Engineer: The target is a predicted nucleotidyltransferase from bacteria.

Target sequence: MEIIDQIISVLEGVEGLKLAIIYGSAVTGTMRGDSDVDIAVLFNHVLDAEQKIELSRLLAQTLRRDVDLVDLAELSGTILKQILCKGRVVIKKDLQALANLYKRMIYNQTDMMPYVIRTLEQRQQRFING

Starting nanobody, numbered sequentially along the chain: QVQLVESGGGSVQAGGSLRLSCAASGQTVTLYFMGWFRQAPGKEREGVAALTIRFHIKYYADSVKGRFTVSLDNAKNTVYLQMNSLKPEDTALYYCAAVVSLLGWALGPEDYDYWGQGTQVTVSA

Modelled complex:
Amino acid sequence: MEIIDQIISVLEGVEGLKLAIIYGSAVTGTMRGDSDVDIAVLFNHVLDAEQKIELSRLLAQTLRRDVDLVDLAELSGTILKQILCKGRVVIKKDLQALANLYKRMIYNQTDMMPYVIRTLEQRQQRFING
Amino acid sequence: QVQLVESGGGSVQAGGSLRLSCAASGQTVTLYFMGWFRQAPGKEREGVAALTIRFHIKYYADSVKGRFTVSLDNAKNTVYLQMNSLKPEDTALYYCAAVVSLLGWALGPEDYDYWGQGTQVTVSA
Repeated sequence: MEIIDQIISVLEGVEGLKLAIIYGSAVTGTMRGDSDVDIAVLFNHVLDAEQKIELSRLLAQTLRRDVDLVDLAELSGTILKQILCKGRVVIKKDLQALANLYKRMIYNQTDMMPYVIRTLEQRQQRFING
Repeated sequence: QVQLVESGGGSVQAGGSLRLSCAASGQTVTLYFMGWFRQAPGKEREGVAALTIRFHIKYYADSVKGRFTVSLDNAKNTVYLQMNSLKPEDTALYYCAAVVSLLGWALGPEDYDYWGQGTQVTVSA
């Protein structure tokens, strides 16, 4: 039974949902029977804490596993890069929203740039601070 | 508190359709689920359909999938059950119910905090 199909079945009709991305062990095929499921979502609004708890519990009930739910609207830096680069998009209702997340990742990260720029910035910062 | 008022029950021939309504009124309590249960004479109350108020995630008992559709009018706090291709075994007292707690989100009756009085659906052969 494919965990991805279960996630899709819960989320496909959800109002306001633009994107859903699974990541972590569910994507790598190393998922154990008691492993948490890592899911990133993007809605047409930023989710508050209660909304995240509500949605994670709805998913957990269907999946019979704990769900770690994050809102892509609140993410930046390394975690956003990890999700976009290593995750699997399972709900893709707004391709422009997905493109904008990739643009944000590239703007805020230099992972596509040579190490030179990042190294120079780190060396400059270390020199200034001591 | 929440008051639940069902309407739309009645008698219909097999193969026919009915639409049940459940209006939620009263206090400004957050509703997490609204759903439909039914109880036929001599049987246990069973879940029929439910949906989450915020996300519109829908659940159906296997016996009604493809024939029944649950929906919500968010502005009116009213949930509907469209029942198509009705069979005599669908004959039951249909209850609307609501969940106001983040605990126990299932089709089981023990998870629901508020209940309506019920509306009778009778399907003739």

Both the structures and the binding outcomes discussed here are computed from models, and no experiment has tested them.

Engineer: Take the variant with T30R in CDR1, H56G in CDR2 and G104D in CDR3. Does it make this binder stickier to the target?

Analyst: No, it is predicted to be less sticky, so the starting design remains the reference. There, the binder's Thr30 only grazes target Glu50, His56 hydrogen-bonds to and packs against target Glu15 in a loop, and Gly104 has no steady partner. The variant's modelled placement is too uncertain to say what the new residues touch. Arginine near a glutamate looks sensible on charge, so the contacts don't explain the loss, and the three edits can't be separated here.

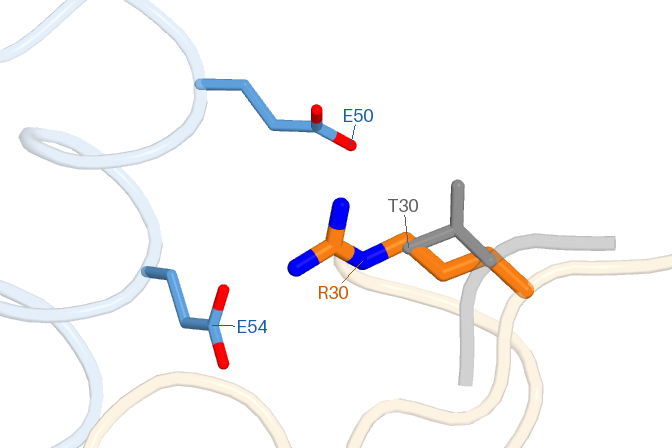
Close-up of T30R, with the old side chain in gray, the new one in orange and target residues Glu50 and Glu54 in blue. Dashes in these pictures mark polar contacts in a single prediction; the text follows the consensus of the predictions, so the two can differ.

Engineer: Now H56G alone. Is this variant worse at binding than the reference?

Analyst: No, the two are predicted to be comparable, and the reference stays. His56 gives up its hydrogen bond and packing on target Glu15, and Gly56, with no side chain, makes no steady contact in their place. The likely inference is that the histidine's contact with this loop contributes little to the predicted binding.

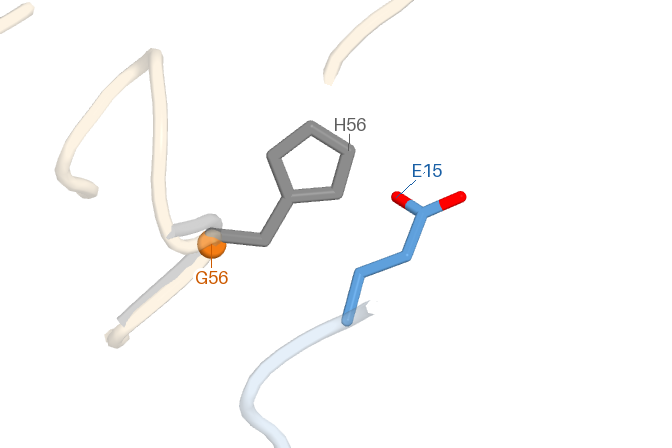
Close-up of H56G, with target residue Glu15.

Engineer: Next come F33I in CDR1 with F55Y and I57H in CDR2. Does this variant sacrifice binding strength?

Analyst: Yes, a large amount of strength is predicted to be sacrificed, and the reference is unchanged. Before the edits, Phe33 packs on target Leu58, Ile57 on target Val10, Val14 and Leu58, and Phe55 sits among target Val14, Phe43, Gln51, Glu54 and Leu55. Phe55's backbone also pairs with that of target Glu15. The variant has no reliable modelled pose. A plausible reason is that F55Y and I57H put polar groups into a largely greasy patch, but no single edit can be blamed.

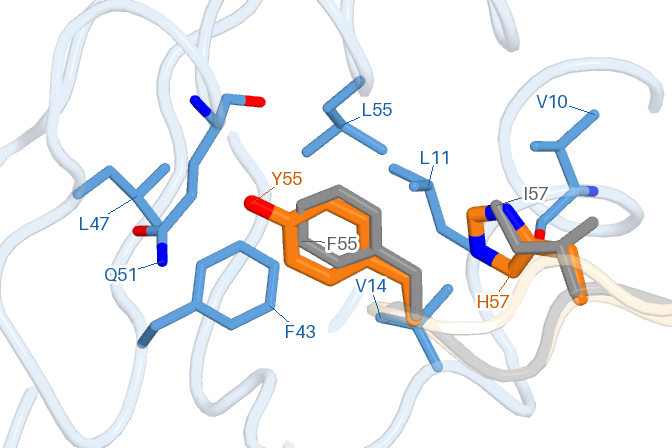
Close-up of F55Y and I57H, laid onto the earlier design's pose, with target residues Val10, Leu11, Val14, Phe43, Leu47, Gln51 and Leu55.

Engineer: Consider T52L and Y59F, both in CDR2. Does the pair make the binder stickier?

Analyst: No, it is predicted to be far less sticky, and the reference holds. Thr52 packs on target Leu58, while Tyr59 lightly touches target Leu58 and Thr62. Where the new side chains settle can't be read with confidence. Leucine is bulkier than threonine, so crowding against the helix is one possible cause, though Y59F changes at the same time.

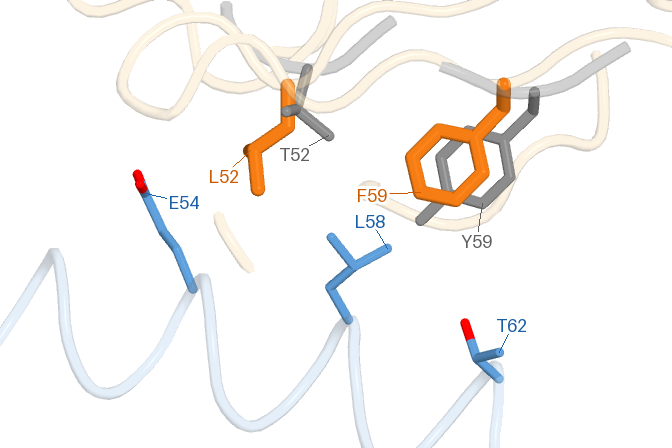
Close-up of Y59F and T52L, with target residues Glu54, Leu58 and Thr62.

Engineer: What about Y32H in CDR1, Y59W in CDR2 and L102P in CDR3? Is this variant worse at binding than the reference?

Analyst: Yes, it is predicted to be far worse, and it is not carried forward. Tyr32 hydrogen-bonds to target Glu50 and packs on Glu50 and Glu54. Leu102 uses its backbone to hydrogen-bond to target Arg57, and Tyr59 makes only light contact. The model gives no dependable arrangement for the replacements. Proline lacks a backbone N–H and stiffens a loop, which may disturb CDR3, but the three edits remain tangled together.

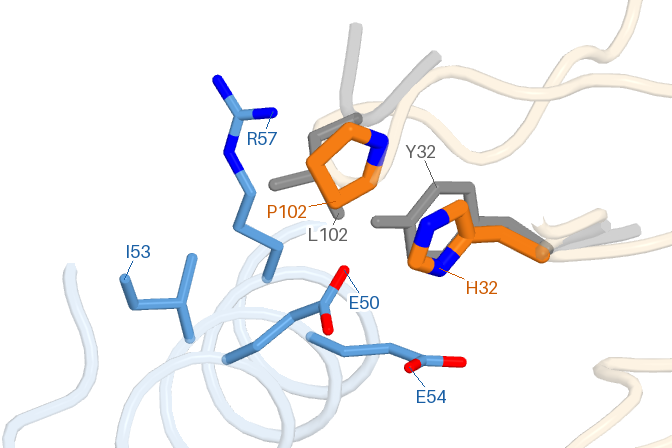
Close-up of L102P and Y32H, laid onto the earlier design's pose, with target residues Glu50, Ile53, Glu54 and Arg57.

Engineer: Then T52S in CDR2 with G104D in CDR3. Does this variant sacrifice binding strength?

Analyst: No, strength is predicted to improve, and this variant becomes the reference. Ser52 keeps the packing on target Leu58 that Thr52 had. Asp104 now brushes target Arg57, where Gly104 had no steady contact. Nearby, Tyr59 gains a hydrogen bond to the backbone of target Leu58, and Phe55 also packs on Leu58, while Trp105 stops packing on Arg57. Asp104's negative charge near a positive arginine is a reasonable explanation, but the pair doesn't show which edit matters.

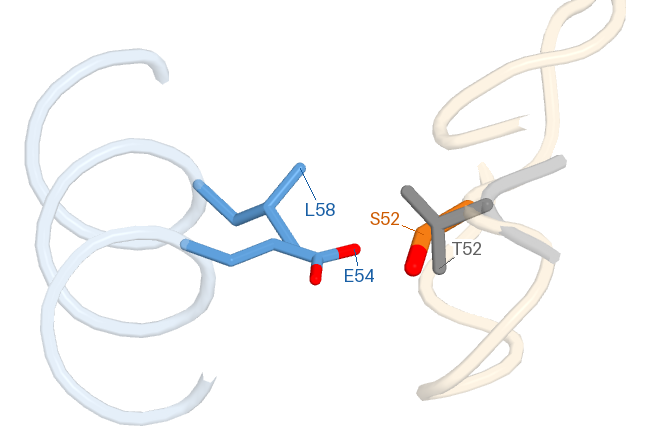
Close-up of T52S, with target residues Glu54 and Leu58.

Engineer: On that reference, try R54K and H56Y in CDR2. Does the variant get stickier?

Analyst: No, it is predicted to be far less sticky, and the reference stays. Arg54 forms a salt bridge with target Glu54 and packs on Gln51 and Glu54; His56 packs on target Glu15. The variant's pose is unclear, so the contacts give no direct explanation. Lysine keeps the positive charge but not arginine's broad, flat head group, which may matter here. H56Y could equally contribute.

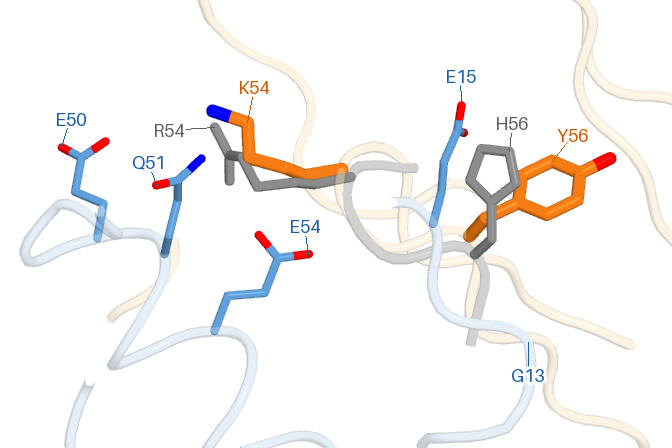
Close-up of R54K and H56Y, with target residues Gly13, Glu15, Glu50, Gln51 and Glu54.

Engineer: Two CDR3 edits next, A106S and D111S. Is the variant worse at binding than the reference?

Analyst: No, they are predicted to be comparable, and the reference is kept. Position 106 lightly touches target Gln61 as alanine or as serine, and position 111 has no steady target contact either way. Trp105 trades its backbone hydrogen bond to Gln61 for packing on the same residue, and Leu102 loses packing on target Glu50. Small replacements at the edge of the contact probably disturb little.

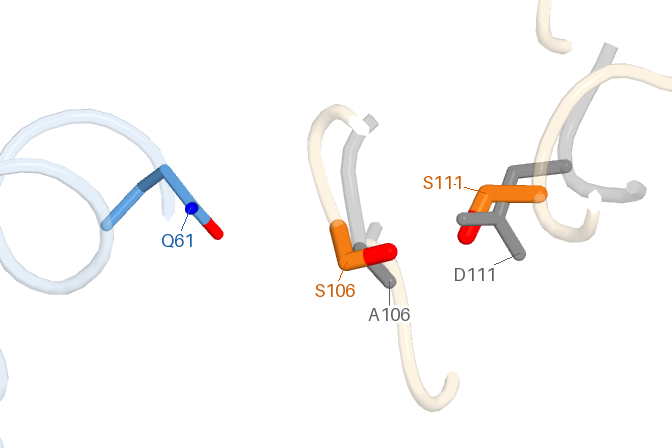
Close-up of A106S and D111S, with target residue Gln61.

Engineer: Now Y32L in CDR1, R54H in CDR2 and A106L in CDR3. Does the variant sacrifice binding strength?

Analyst: Yes, strength is predicted to be sacrificed, and the reference stands. Tyr32 loses its hydrogen bond to target Glu50, and Leu32 only skims Glu54. Arg54's salt bridge with Glu54 becomes a hydrogen bond from His54. Leu106 does pack on target Gln61, but the backbone hydrogen bonds from Leu102 to Arg57 and from Trp105 to Gln61 disappear. Weaker polar pairing with the target's acidic residues is a likely factor, shared among edits that can't be separated.

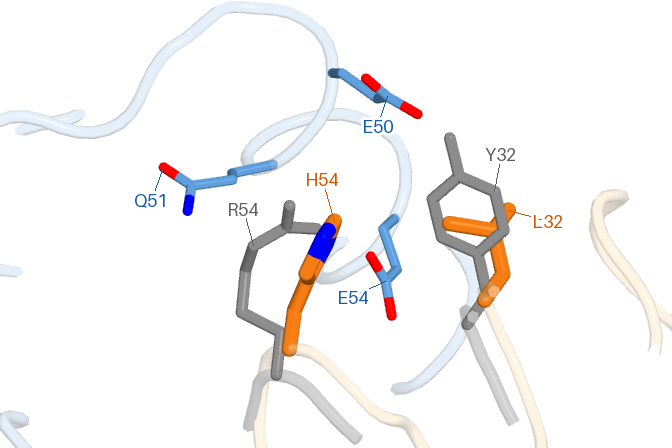
Close-up of R54H and Y32L, with target residues Glu50, Gln51 and Glu54.

Engineer: Take T30R by itself. Does it make the binder stickier?

Analyst: No, it is predicted to be about equally sticky, and the reference doesn't change. Thr30 has no steady partner, and Arg30 only grazes target Glu50. Meanwhile Leu102 loses its backbone hydrogen bond to target Arg57. The charge is favorable, but a glancing contact probably isn't enough to shift the balance.

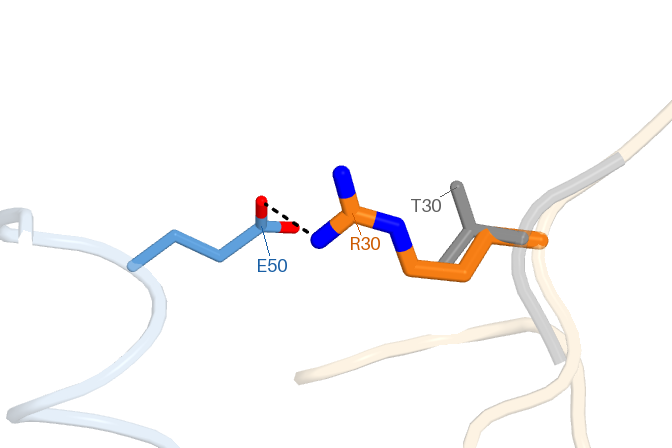
Close-up of T30R, with target residue Glu50.

Engineer: V99T, in CDR3, is next. Is this variant worse at binding than the reference?

Analyst: No, it is predicted to be far better, and it becomes the reference. Neither Val99 nor Thr99 steadily touches the target, so any effect must be indirect. Leu102 shifts from packing on target Glu50 to packing on Arg57 and Leu58, and Leu103 gains a backbone hydrogen bond to Gln61. Tyr32 no longer packs on Glu50, nor Ile57 on Val10. A subtle resettling of CDR3 is possible, but these contacts don't account for so large a gain.

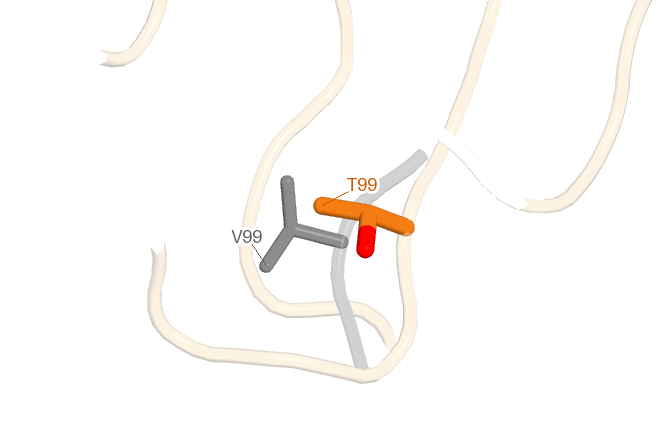
Close-up of V99T, with no target residue close enough to be drawn.

Engineer: With that in place, consider D104N in CDR3. Does it sacrifice binding strength?

Analyst: Yes, strength is predicted to be sacrificed, so Asp104 stays in the reference. In this reference Asp104 forms a salt bridge with target Arg57. Asn104 only lightly meets Arg57 and Gln61, and Leu102 stops packing on Leu58. Asparagine is nearly the same size but uncharged, so the lost charge is the likely reason.

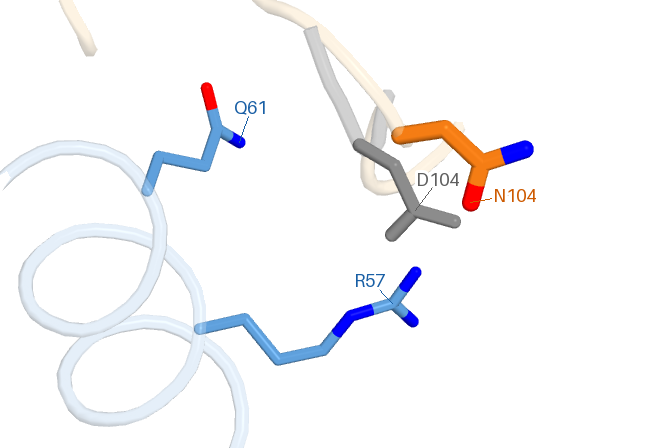
Close-up of D104N, with target residues Arg57 and Gln61.

Engineer: Y32F, in CDR1, removes one hydroxyl. Does it make the binder stickier?

Analyst: No, it is predicted to be about equally sticky, and the reference keeps its tyrosine. Tyr32 and Phe32 both pack on target Glu54. The shared aromatic ring seems to be what counts here, with the hydroxyl adding little in this context.

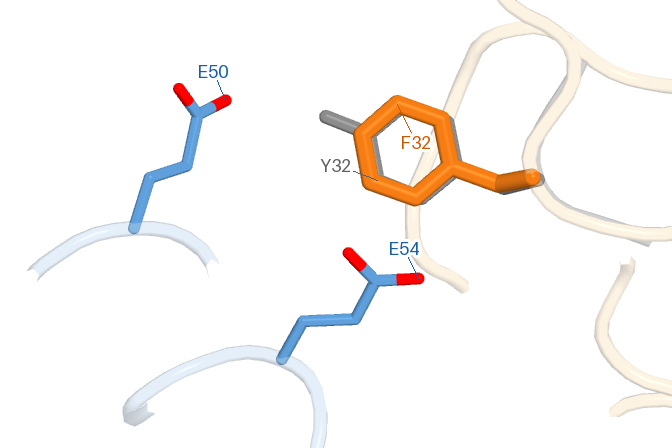
Close-up of Y32F, with target residues Glu50 and Glu54.

Engineer: Now S52L and H56R in CDR2 with A106F in CDR3. Is this variant worse at binding than the reference?

Analyst: Yes, it is predicted to be far worse, and the reference is unchanged. Ser52 packs on target Leu58, His56 on target Glu15, and Ala106 hydrogen-bonds to target Gln61 through its backbone. None of the new contacts can be assigned reliably. Two small residues become large ones, so crowding is plausible, but H56R comes along with them.

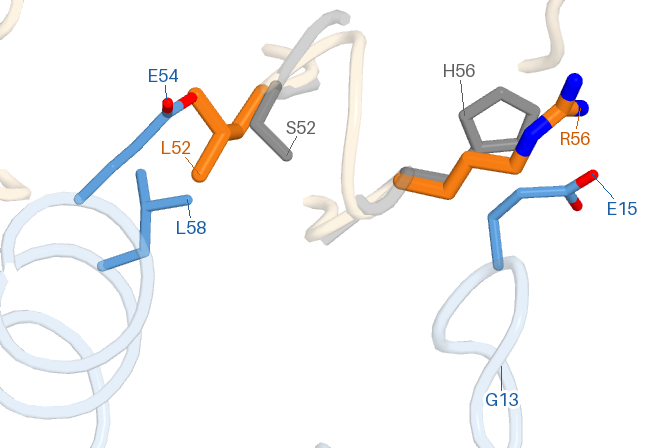
Close-up of H56R and S52L, laid onto the earlier design's pose, with target residues Gly13, Glu15, Glu54 and Leu58.

Engineer: Next, T30R in CDR1, I57V in CDR2 and L103V in CDR3. Does this variant sacrifice binding strength?

Analyst: No, strength is predicted to improve, and this variant becomes the reference. Arg30 now forms salt bridges with target Glu50 and Glu54, where Thr30 had no steady contact. Val57 keeps packing on target Leu58 but loses Val14 and Leu59, and Val103 preserves the backbone hydrogen bond to Gln61. The new charge pairing is the likeliest contributor, though T30R alone made no clear difference on an earlier reference, so the credit stays shared.

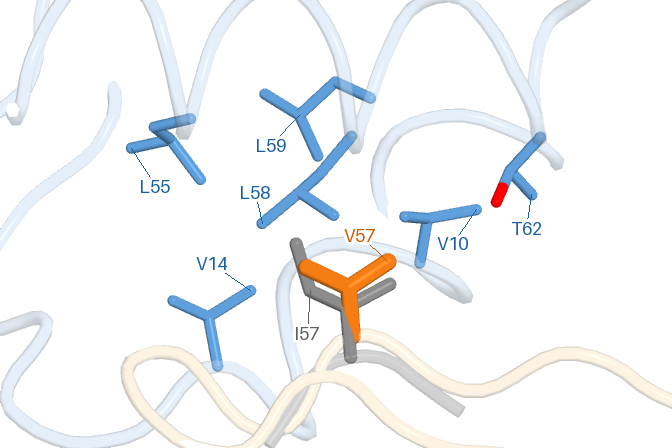
Close-up of I57V, with target residues Val10, Val14, Leu55, Leu58, Leu59 and Thr62.

Engineer: Return to position 104 with D104L. Is the binder stickier?

Analyst: No, it is predicted to be less sticky, and the reference stays. Leu104 keeps the backbone hydrogen bond to target Gln61 but loses the salt bridge with target Arg57. Leucine can't replace the aspartate's charge, which again seems to be what this position supplies.

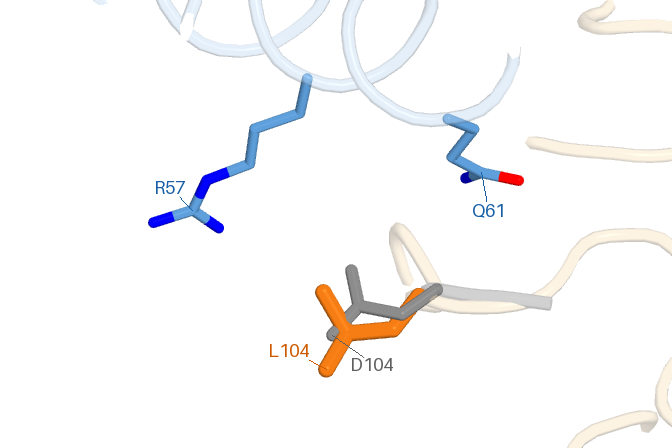
Close-up of D104L, with target residues Arg57 and Gln61.

Engineer: What of R30E in CDR1, F55I in CDR2 and A106K in CDR3? Is this variant worse at binding than the reference?

Analyst: Yes, it is predicted to be far worse, and the reference holds. Arg30 has its salt bridges with target Glu50 and Glu54, Phe55 packs broadly on the target, now including Leu58, and Ala106 makes its backbone hydrogen bond to Gln61. No trustworthy pose shows what replaces them. Glu30 would bring negative charge towards two glutamates, a probable source of repulsion, but losing Phe55's ring or enlarging position 106 may also hurt.

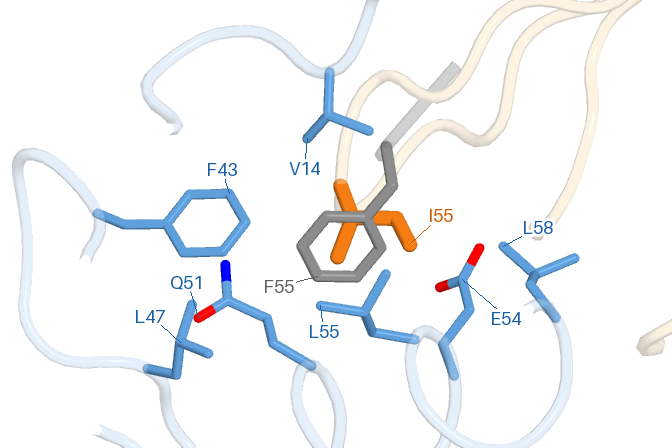
Close-up of F55I, with target residues Val14, Phe43, Leu47, Gln51, Glu54, Leu55 and Leu58.

Engineer: Finally, Y32A in CDR1 with F55W and Y59F in CDR2. Does this variant sacrifice binding strength?

Analyst: Yes, a large amount of strength is predicted to be sacrificed, and the reference is retained. Ala32 loses Tyr32's packing on target Glu54. Trp55 keeps Phe55's packing partners and adds a hydrogen bond to Glu54, but the backbone pairing with Glu15 goes. Phe59 can't make Tyr59's side-chain hydrogen bond to the backbone of Leu58. Arg30 also loses its salt bridge with Glu54, and Leu102 its packing on Leu58. Losing an aromatic ring at 32 and a hydroxyl at 59 probably both matter, in proportions the variant can't reveal.

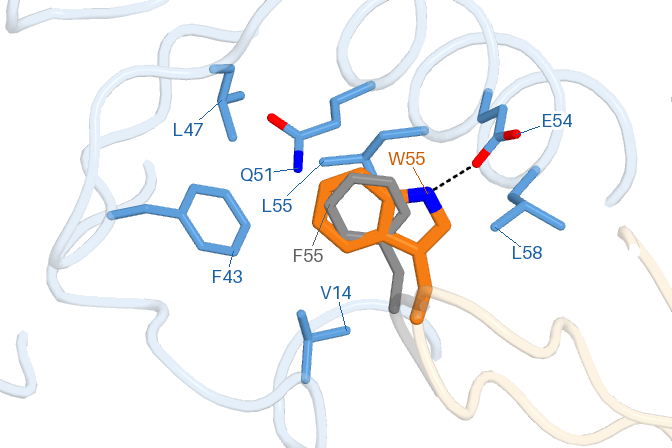
Close-up of F55W, with target residues Val14, Phe43, Leu47, Gln51, Glu54, Leu55 and Leu58.

Engineer: Which design is the best overall?

Analyst: The one that brought in T30R, I57V and L103V. Relative to the start it carries T30R, T52S, I57V, V99T, L103V and G104D, and it is predicted to bind far more strongly.

Final nanobody: QVQLVESGGGSVQAGGSLRLSCAASGQTVRLYFMGWFRQAPGKEREGVAALSIRFHVKYYADSVKGRFTVSLDNAKNTVYLQMNSLKPEDTALYYCAATVSLVDWALGPEDYDYWGQGTQVTVSA

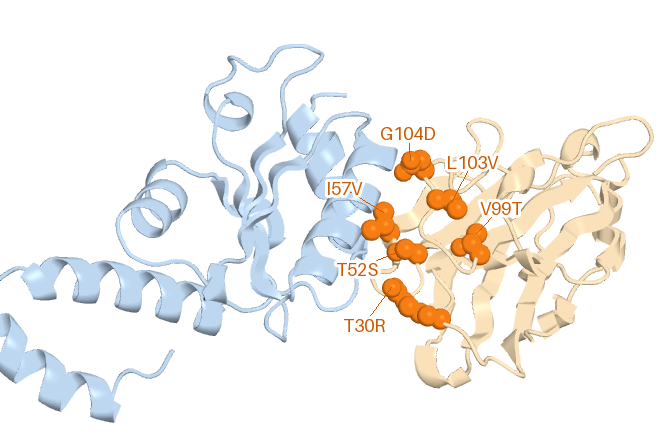
The whole final complex, with the target in pale blue, the binder in pale orange and the side chains that differ from the start as orange spheres.

Engineer: So what does this target want from a binder?

Analyst: The predictions favor matching charges along the target's helical face. Asp104 opposite target Arg57 is the best-supported lesson, since both asparagine and leucine there cost predicted strength on their own. Arg54, and Arg30 when it reaches far enough, suit target Glu50 and Glu54; replacing Arg54 or reversing the charge at 30 appears only in losing combinations.

Around target Leu58, they favor Phe33 and a modest aliphatic residue at 57, with a small residue at 52. Leucine at 52 fails twice, each time in company. Phe55 fills the pocket by target Val14, Phe43 and Leu55, and every variant replacing it loses, again alongside other edits. An aromatic at 32 looks useful, with or without its hydroxyl, and Tyr59 seems worth keeping for its hydrogen bond to Leu58's backbone.

In CDR3, backbone hydrogen bonds to target Gln61 favor keeping 106 small; larger residues there appear only in losing combinations. His56 looks dispensable, at least in the starting design, where glycine does about as well, though tyrosine and arginine there come only with heavy losses in mixed variants. Thr99 is a reminder that a residue without target contact can still matter, for reasons these models leave open.